The target is a bacterial rhodanese domain-containing protein.

Target sequence: MSGVAAEIGNIEVGEVWNRLKSDPKSMLIDVRTRAEWAFVGLADLAEIGKTPVLIEWQVYPSNEIDPQFVKKLSDELANRGADLESDLFFVCRSGQRSFSAASVMAEAGYKSCHNVADGFEGPMDGDQHRGMIAGWKAKRLPWAQS

Starting binder sequence: SVTEEELKIQEELARRAKEAYDEGDQKELKEVLKEIKEYYPKAKRKSAIFKLAEQFIHIIQNGID

Here is the predicted structure of the unmutated complex.
């Protein structure tokens, strides 16, 4: 039986990096769309021997939540050797989709789900740029575009 | 060929969209998104990157976070 729904806390990208580096079972879960992965870029975890888990929370064109999200993510986590105790850090554009994704995974029994508060791109600045104020890009953590 | 020309157009539109987004060039972004929306239904074949460009427009315009 899964426990009481865990509180989903926000965690800073620098601490996410440190935890990903120090704990082999910890995972970064990117719940953005394929379009965002292609056009914005992806976190690059190669130097710490990892790759992000890529599972879309909402799918084009309906923008509906993927009814298979929990199954797809659970299967992938198992394939990577994660378990219900593993630290899972959910990231999206700026924190909304990832908070929801973290919540449903916590309800499914994962005990350590965390929201990456500012996401990959974070908020728009005064010149209408993202990635300048907060988030993975703004903190200059490794990332790549294809 | 016509197919090669369509693919070159699609690749250029996708490149322009990505670059405008990266640079925060809102005028160019608005222009290229308009061009993609107008061209998309007319393209006889759509490359993978062009389909993703159209999806990216949707994400930007609907404020998906």
């Amino acid at each position: 039986m899964s426990g009481v729904a865990a509180e989903i806390g926000n965690i800073e990208v620098g601490e996410v990096w440190n935890r990903l580096k120090s704990d082999p079972k910890s995972m970064l879960i990117d719940v953005r769309t394929r379009a965002e992965w292609a056009f914005v870029g992806l976190a690059d975890l190669a130097e710490i021997g990892k790759t992000p888990v890529l599972i879309e929370w909402q799918v084009y064109p309906s923008n509906e939540i993927d009814p298979q999200f929990v199954k797809k993510l659970s299967d992938e986590l198992a394939n990577r050797g994660a378990d219900l105790e593993s630290d899972l850090f959910f990231v999206c554009r700026s924190g909304q989709r990832s908070f929801s994704a973290a919540s449903v995974m916590a309800e499914a029994g994962y005990k350590s789900c965390h929201n990456v508060a500012d996401g990959f791109e974070g908020p728009m600045d005064g010149d209408q740029h993202r990635g300048m104020i907060a988030g993975w890009k703004a903190k200059r953590l490794p990332w790549a575009q294809s | 060929s016509v197919t090669e020309e369509e693919l070159k157009i699609q690749e250029e539109l996708a490149r322009r969209a990505k670059e405008a987004y990266d640079e925060g060039d809102q005028k160019e972004l608005k222009e290229v998104l308009k061009e993609i929306k107008e061209y998309y239904p007319k393209a006889k074949r759509k490359s993978a990157i062009f389909k993703l460009a159209e999806q990216f427009i949707h994400i930007i315009q609907n404020g998906i976070d």

All structures and outcomes described here are computed predictions rather than measurements.

## Variant 1: Q55Y

Binder Gln55, in helix 3, rests against target Tyr60. With Q55Y, predicted binding is reduced relative to the starting design, which remains the parent sequence until a variant scores above it. The tyrosine reaches target Thr33, Ala35 and Tyr60 and hydrogen-bonds to the Tyr60 backbone, but these added contacts do not explain the decline.

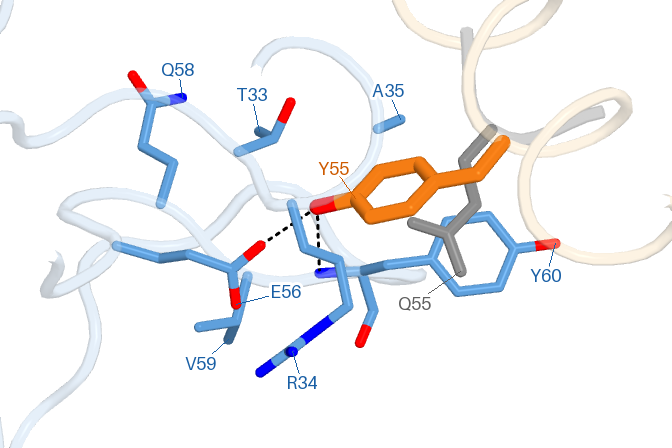
Q55Y beside target Thr33, Ala35 and Tyr60, with the old side chain gray, the new one orange and target residues blue. Each close-up shows one of several predicted models, with close polar atoms joined by dashes; the text goes by what most predictions agree on, which may be fewer bonds.

## Variant 2: A53Y

A53Y enlarges a helix 3 alanine that lies against target Phe39. The mutation is predicted to be severely damaging. No reliable complex is obtained, probably because there is little room beside Phe39 for another ring.

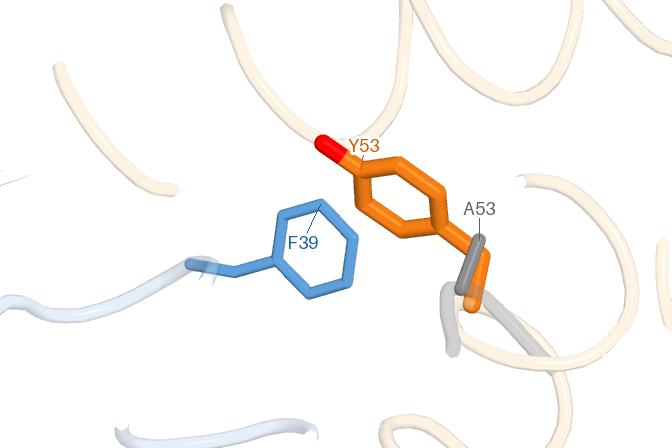
A53Y with target Phe39.

## Variant 3: K18M/Q26L

Binder Lys18 contacts target Phe39 and Gln145 and hydrogen-bonds to the Ser146 backbone, while binder Gln26 bonds to the backbone of target Gln128. K18M/Q26L scores below the parent sequence. Met18 retains only Phe39, and Leu26 touches Gln128 without bonding. The lost polar interactions may be responsible, although the two mutations cannot be separated here.

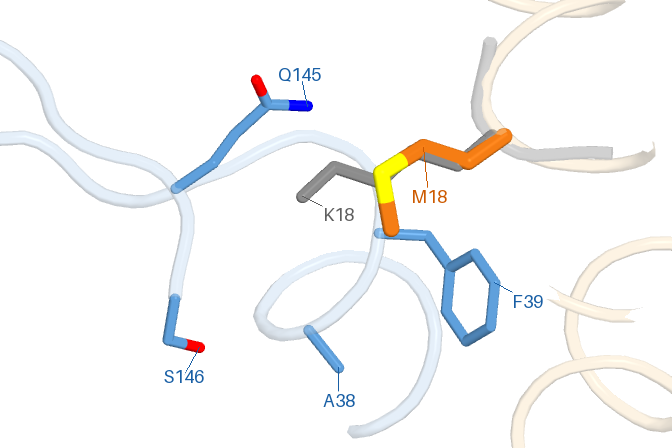
K18M with target Ala38, Phe39, Gln145 and Ser146.

## Variant 4: K18E/F56L/D65N

Here binder Lys18 changes along with Phe56, which covers target Ala35, Phe39 and Val40, and Asp65, which hydrogen-bonds to target Ser94, Gln96 and Arg97. Predicted affinity is lower. Asn65 preserves those bonds, whereas Glu18 and Leu56 each keep only Phe39, making positions 18 and 56 the likelier causes.

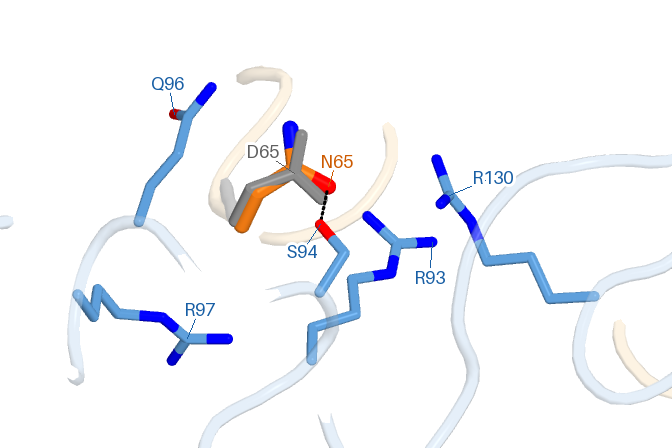
D65N with target Ser94, Gln96 and Arg97.

## Variant 5: A14L/K18H/Y21W

Three helix 1 residues change: Ala14 and Lys18, both against target Phe39, and Tyr21, which hydrogen-bonds to target Arg93 and Glu121. The variant is expected to be a much weaker binder. Its placement is uncertain, and the combined bulk may crowd this face of the helix.

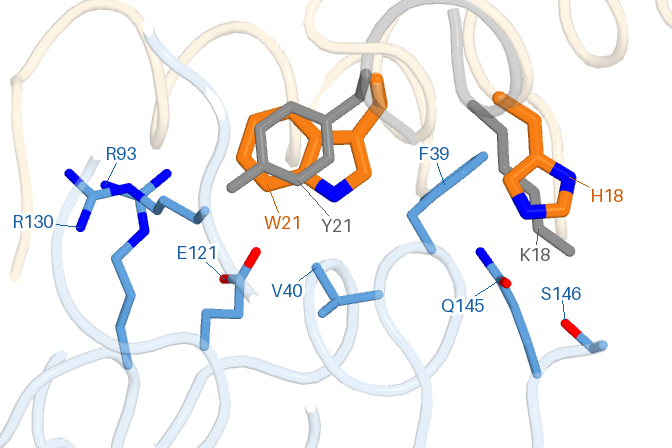
Y21W and K18H with target Phe39, Arg93, Glu121 and Gln145.

## Variant 6: E23D

E23D shortens a binder residue whose backbone hydrogen-bonds to target His129. Predicted binding is essentially unchanged. Asp23 makes the same bond, presumably because a main-chain interaction depends little on side-chain length. The parent sequence keeps Glu23.

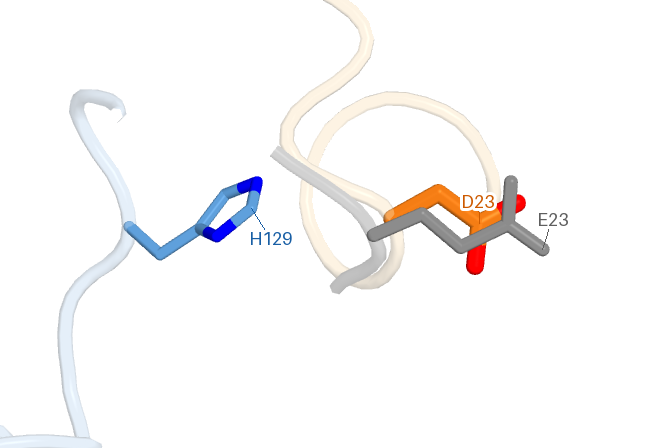
E23D with target His129.

## Variant 7: Q26K

Binder Gln26, in helix 2, both touches and hydrogen-bonds to target Gln128. Q26K is predicted to be tolerated, but is not retained. Lys26 stays against Gln128 without the bond, suggesting that this bond is dispensable and that K18M may have been the costlier part of variant 3.

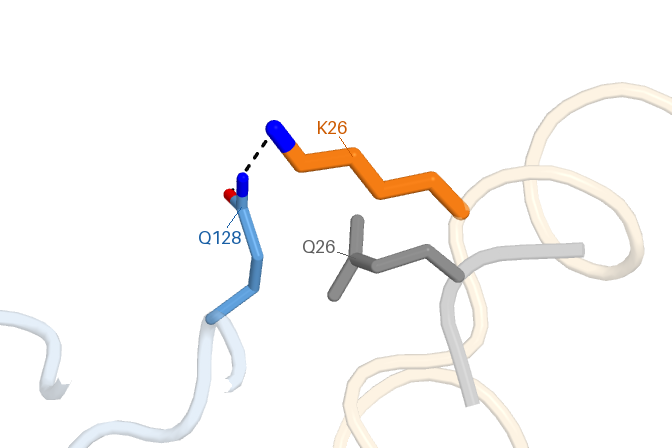
Q26K with target Gln128.

## Variant 8: G63D/D65Y

In the binder's terminal loop, Gly63 grazes target Arg93, and Asp65 bonds to target Ser94, Gln96 and Arg97. G63D/D65Y reduces predicted binding. Asp63 finds no lasting partner, and Tyr65 still touches Gln96 but keeps only the bond to Arg97. Either the lost bonds or the loss of glycine's flexibility could account for this.

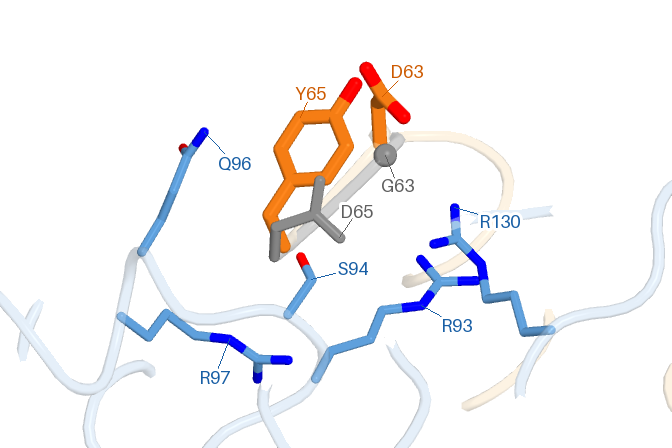
D65Y and G63D with target Arg93, Ser94, Gln96 and Arg97.

## Variant 9: F56L

F56L alone removes the binder ring that spans target Ala35, Phe39 and Val40. This variant scores below the parent sequence. Leu56 reaches only Phe39, so the smaller side chain appears to underfill this hydrophobic patch, which could also explain variant 4.

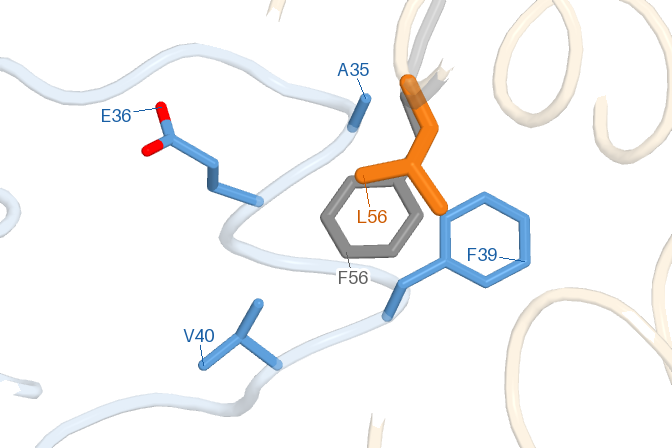
F56L with target Ala35, Glu36, Phe39 and Val40.

## Variant 10: K18L/Q55L

Leucines replace binder Lys18, which meets target Phe39, Gln145 and Ser146, and binder Gln55, which meets target Tyr60. Predicted affinity is far lower, and the binder has no well-defined position. One or both sites may need a polar tip or fit leucine's branched shape poorly.

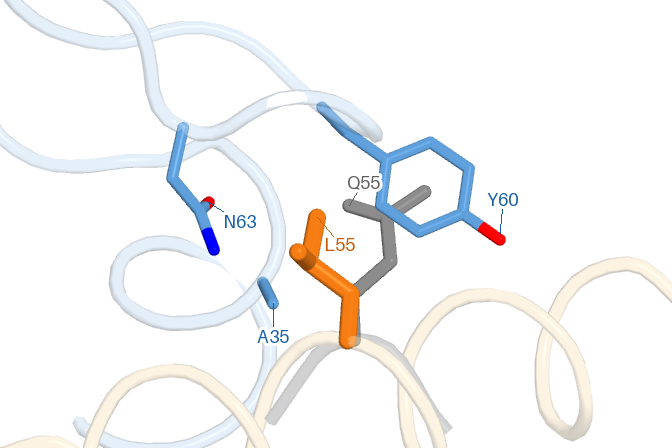
Q55L with target Ala35, Tyr60 and Asn63.

## Variant 11: Y21W

Y21W by itself replaces the binder tyrosine that hydrogen-bonds to target Arg93 and Glu121. The mutation is predicted to be damaging. Trp21 touches target Val40, Arg93, Glu121 and Arg130 but bonds only to Glu121. The broader contact apparently cannot replace a hydroxyl able to both donate and accept hydrogen bonds.

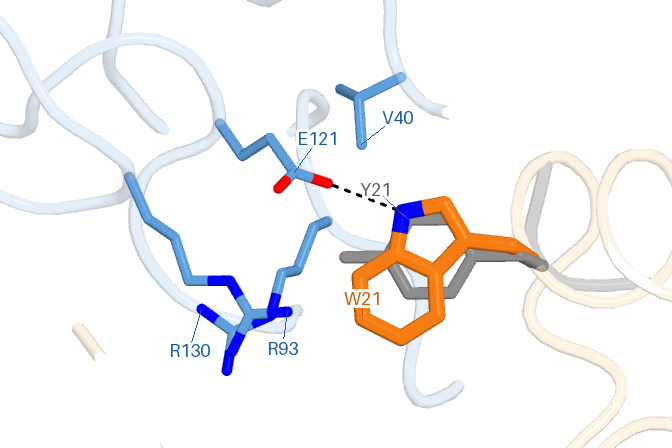
Y21W with target Val40, Arg93, Glu121 and Arg130.

## Variant 12: A53K/E54N

Binder Ala53 adjoins target Phe39, and its neighbor Glu54 hydrogen-bonds to target Tyr60. With A53K/E54N, predicted binding is sharply reduced and no dependable structure emerges. As with A53Y, crowding at position 53 is plausible, though E54N may contribute.

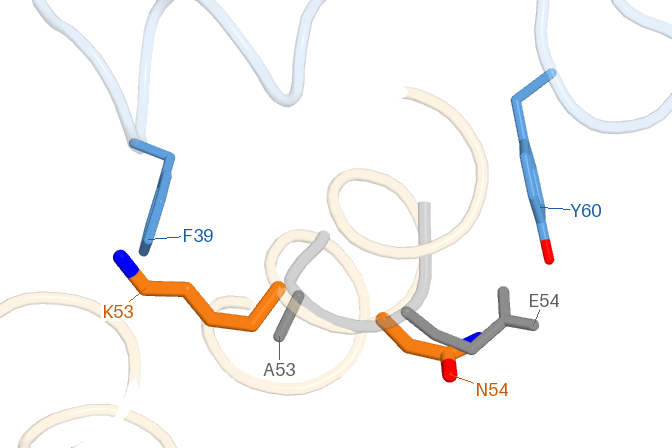
A53K and E54N with target Phe39 and Tyr60.

## Variant 13: E23G

E23G removes the side chain from the binder residue whose backbone bonds to target His129. The variant scores about level with the parent sequence and is not adopted. Gly23 only brushes His129, implying that even the backbone bond contributes little.

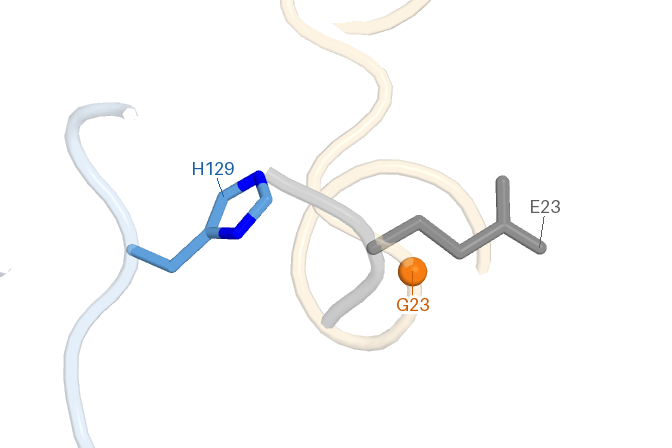
E23G with target His129.

## Variant 14: Y21M/L52V

Binder Tyr21 links target Arg93 and Glu121, while binder Leu52 lies across target Arg34, Ala35 and Phe39. Y21M/L52V is predicted to be highly damaging, leaving no trustworthy contacts to inspect. Methionine lacks the hydroxyl and valine has a shorter reach, so both sites may suffer.

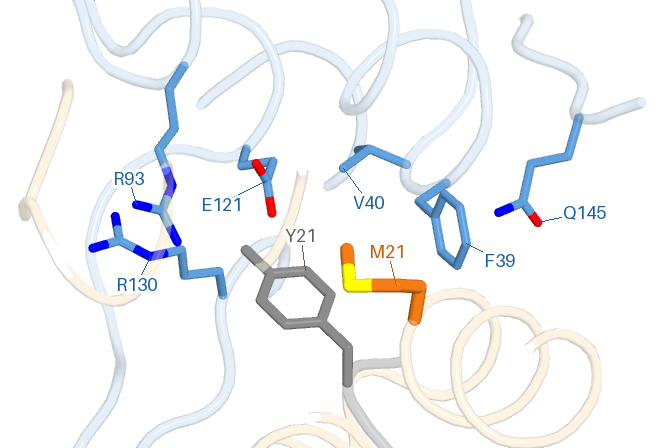
Y21M with target Phe39, Arg93 and Glu121.

## Variant 15: A48L/E54M/I59V

Within binder helix 3, Ala48 has no persistent target partner, Glu54 bonds to target Tyr60, and Ile59 contacts target Thr33 and Glu36. Predicted binding is improved, and A48L/E54M/I59V becomes the parent sequence. Leu48 stays off the interface, Met54 scarcely reaches Tyr60, and Val59 keeps both contacts. The contacts do not explain the gain, which cannot be assigned to any one mutation.

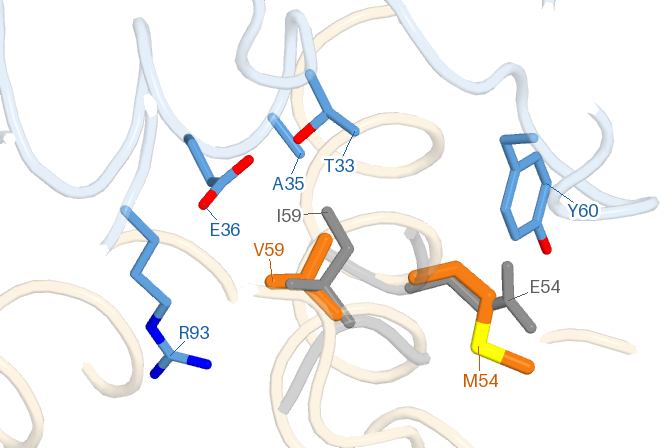
I59V and E54M with target Thr33, Glu36 and Tyr60.

## Variant 16: Q55R

In the new parent sequence, Gln55 sits against target Ala35 and Tyr60. Q55R scores far below it and cannot be placed with confidence. Arginine may be too long, or its charge unfavorable near target Arg34. Together with the tyrosine and leucine variants, this suggests a site suited to glutamine's size and neutral polarity.

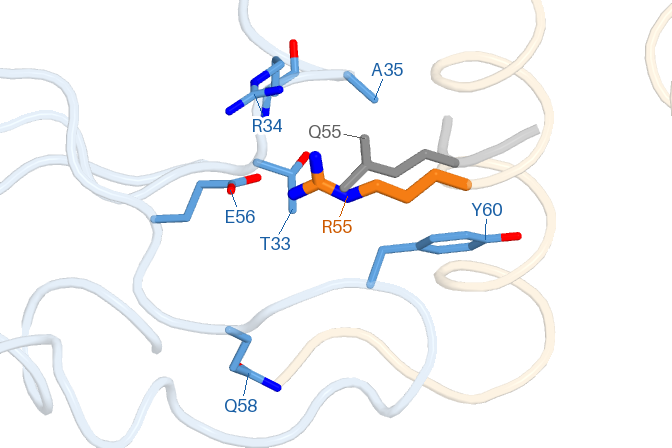
Q55R laid onto the parent's pose, with target Arg34, Ala35 and Tyr60.

## Variant 17: K18Y/I64Y

Binder Lys18 now touches target Phe39 and bonds to the Ala38 and Ser146 backbones, while binder Ile64 contacts target Asn63, Arg93 and Arg97. K18Y/I64Y is expected to be a far weaker binder. Tyr18 trades its two bonds for one to target Gln145, and Tyr64 adds contact with target Thr33 and a bond to Asn63. Losing the lysine or accommodating two rings may outweigh these additions.

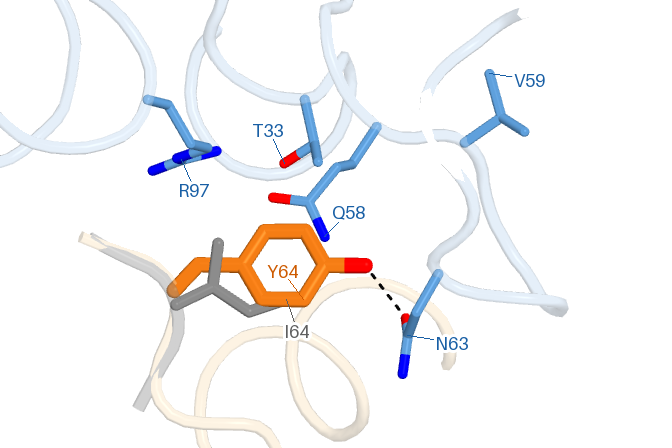
I64Y with target Thr33, Asn63 and Arg97.

## Variant 18: Q61E

Q61E places a negative charge at a helix 3 position that does not consistently touch the target. Predicted affinity is higher, and the mutation joins the parent sequence. Glu61 also stays clear of the target, although binder His58 gains packing against target Asn63. The effect is probably indirect, perhaps electrostatic.

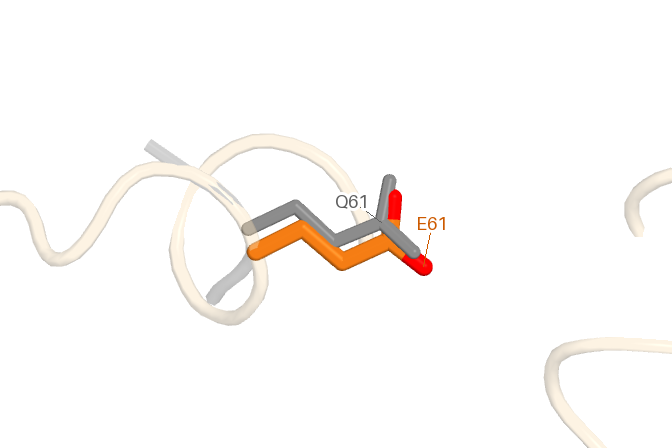
Q61E, with no target residue near enough to be drawn.

## Variant 19: A17L/L33S

Binder Ala17, in helix 1, only just reaches target Phe39, and binder Leu33, in helix 2, has no regular contact with the target. A17L/L33S is predicted to be advantageous, and both mutations are kept. Leu17 settles against Phe39 while Ser33 remains off the interface. Hydrogen bonds from binder Lys18 to target Ser146 and from binder Gly24 to target His129 disappear. Fuller burial of Phe39 is a likely reason for the gain, but A17L is not tested alone.

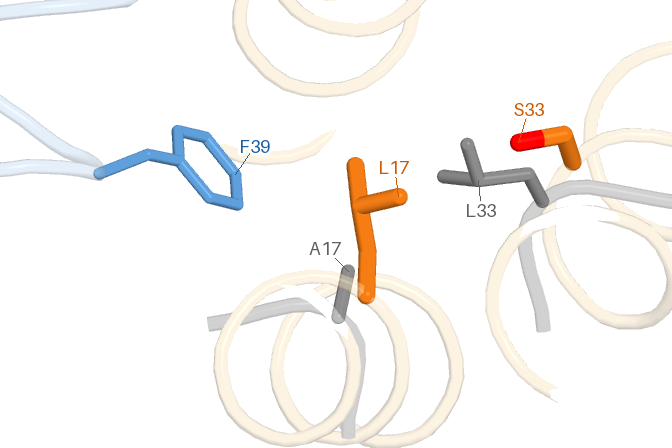
A17L and L33S with target Phe39.

## The resulting design

The best design overall carries A17L/L33S/A48L/E54M/I59V/Q61E. It scores far above the starting design, and its interface is predicted with confidence.

Final binder sequence: SVTEEELKIQEELARRLKEAYDEGDQKELKEVSKEIKEYYPKAKRKSLIFKLAMQFIHVIENGID

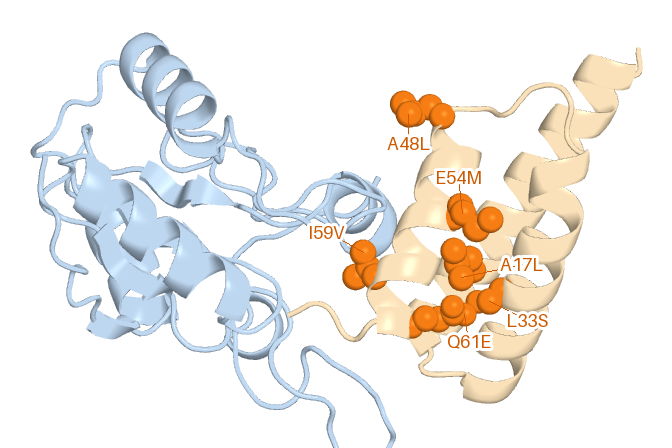
The final complex, with the target pale blue, the binder pale orange and side chains that differ from the start as orange spheres.

The predictions favor a binder that encloses target Phe39 and the adjacent helix surface with closely fitted nonpolar residues: Ala14, Leu17, Ile49, Leu52, a small Ala53 and an aromatic Phe56. Around this center they favor binder Tyr21 bridging target Arg93 and Glu121, a neutral Gln55 beside target Tyr60, and a terminal Asp65 bonded to the target loop at Ser94 and Gln96. Binder Lys18 also seems worth keeping, since every variant replacing it scores lower, though always alongside other mutations. Binder positions 23 and 26 are more permissive.

The predictions argue against bulk at binder position 53, a smaller side chain at 56, tyrosine or arginine at 55, and loss of the hydroxyl at 21. They also disfavor every variant here that introduces a large ring, even when that ring touches more of the target.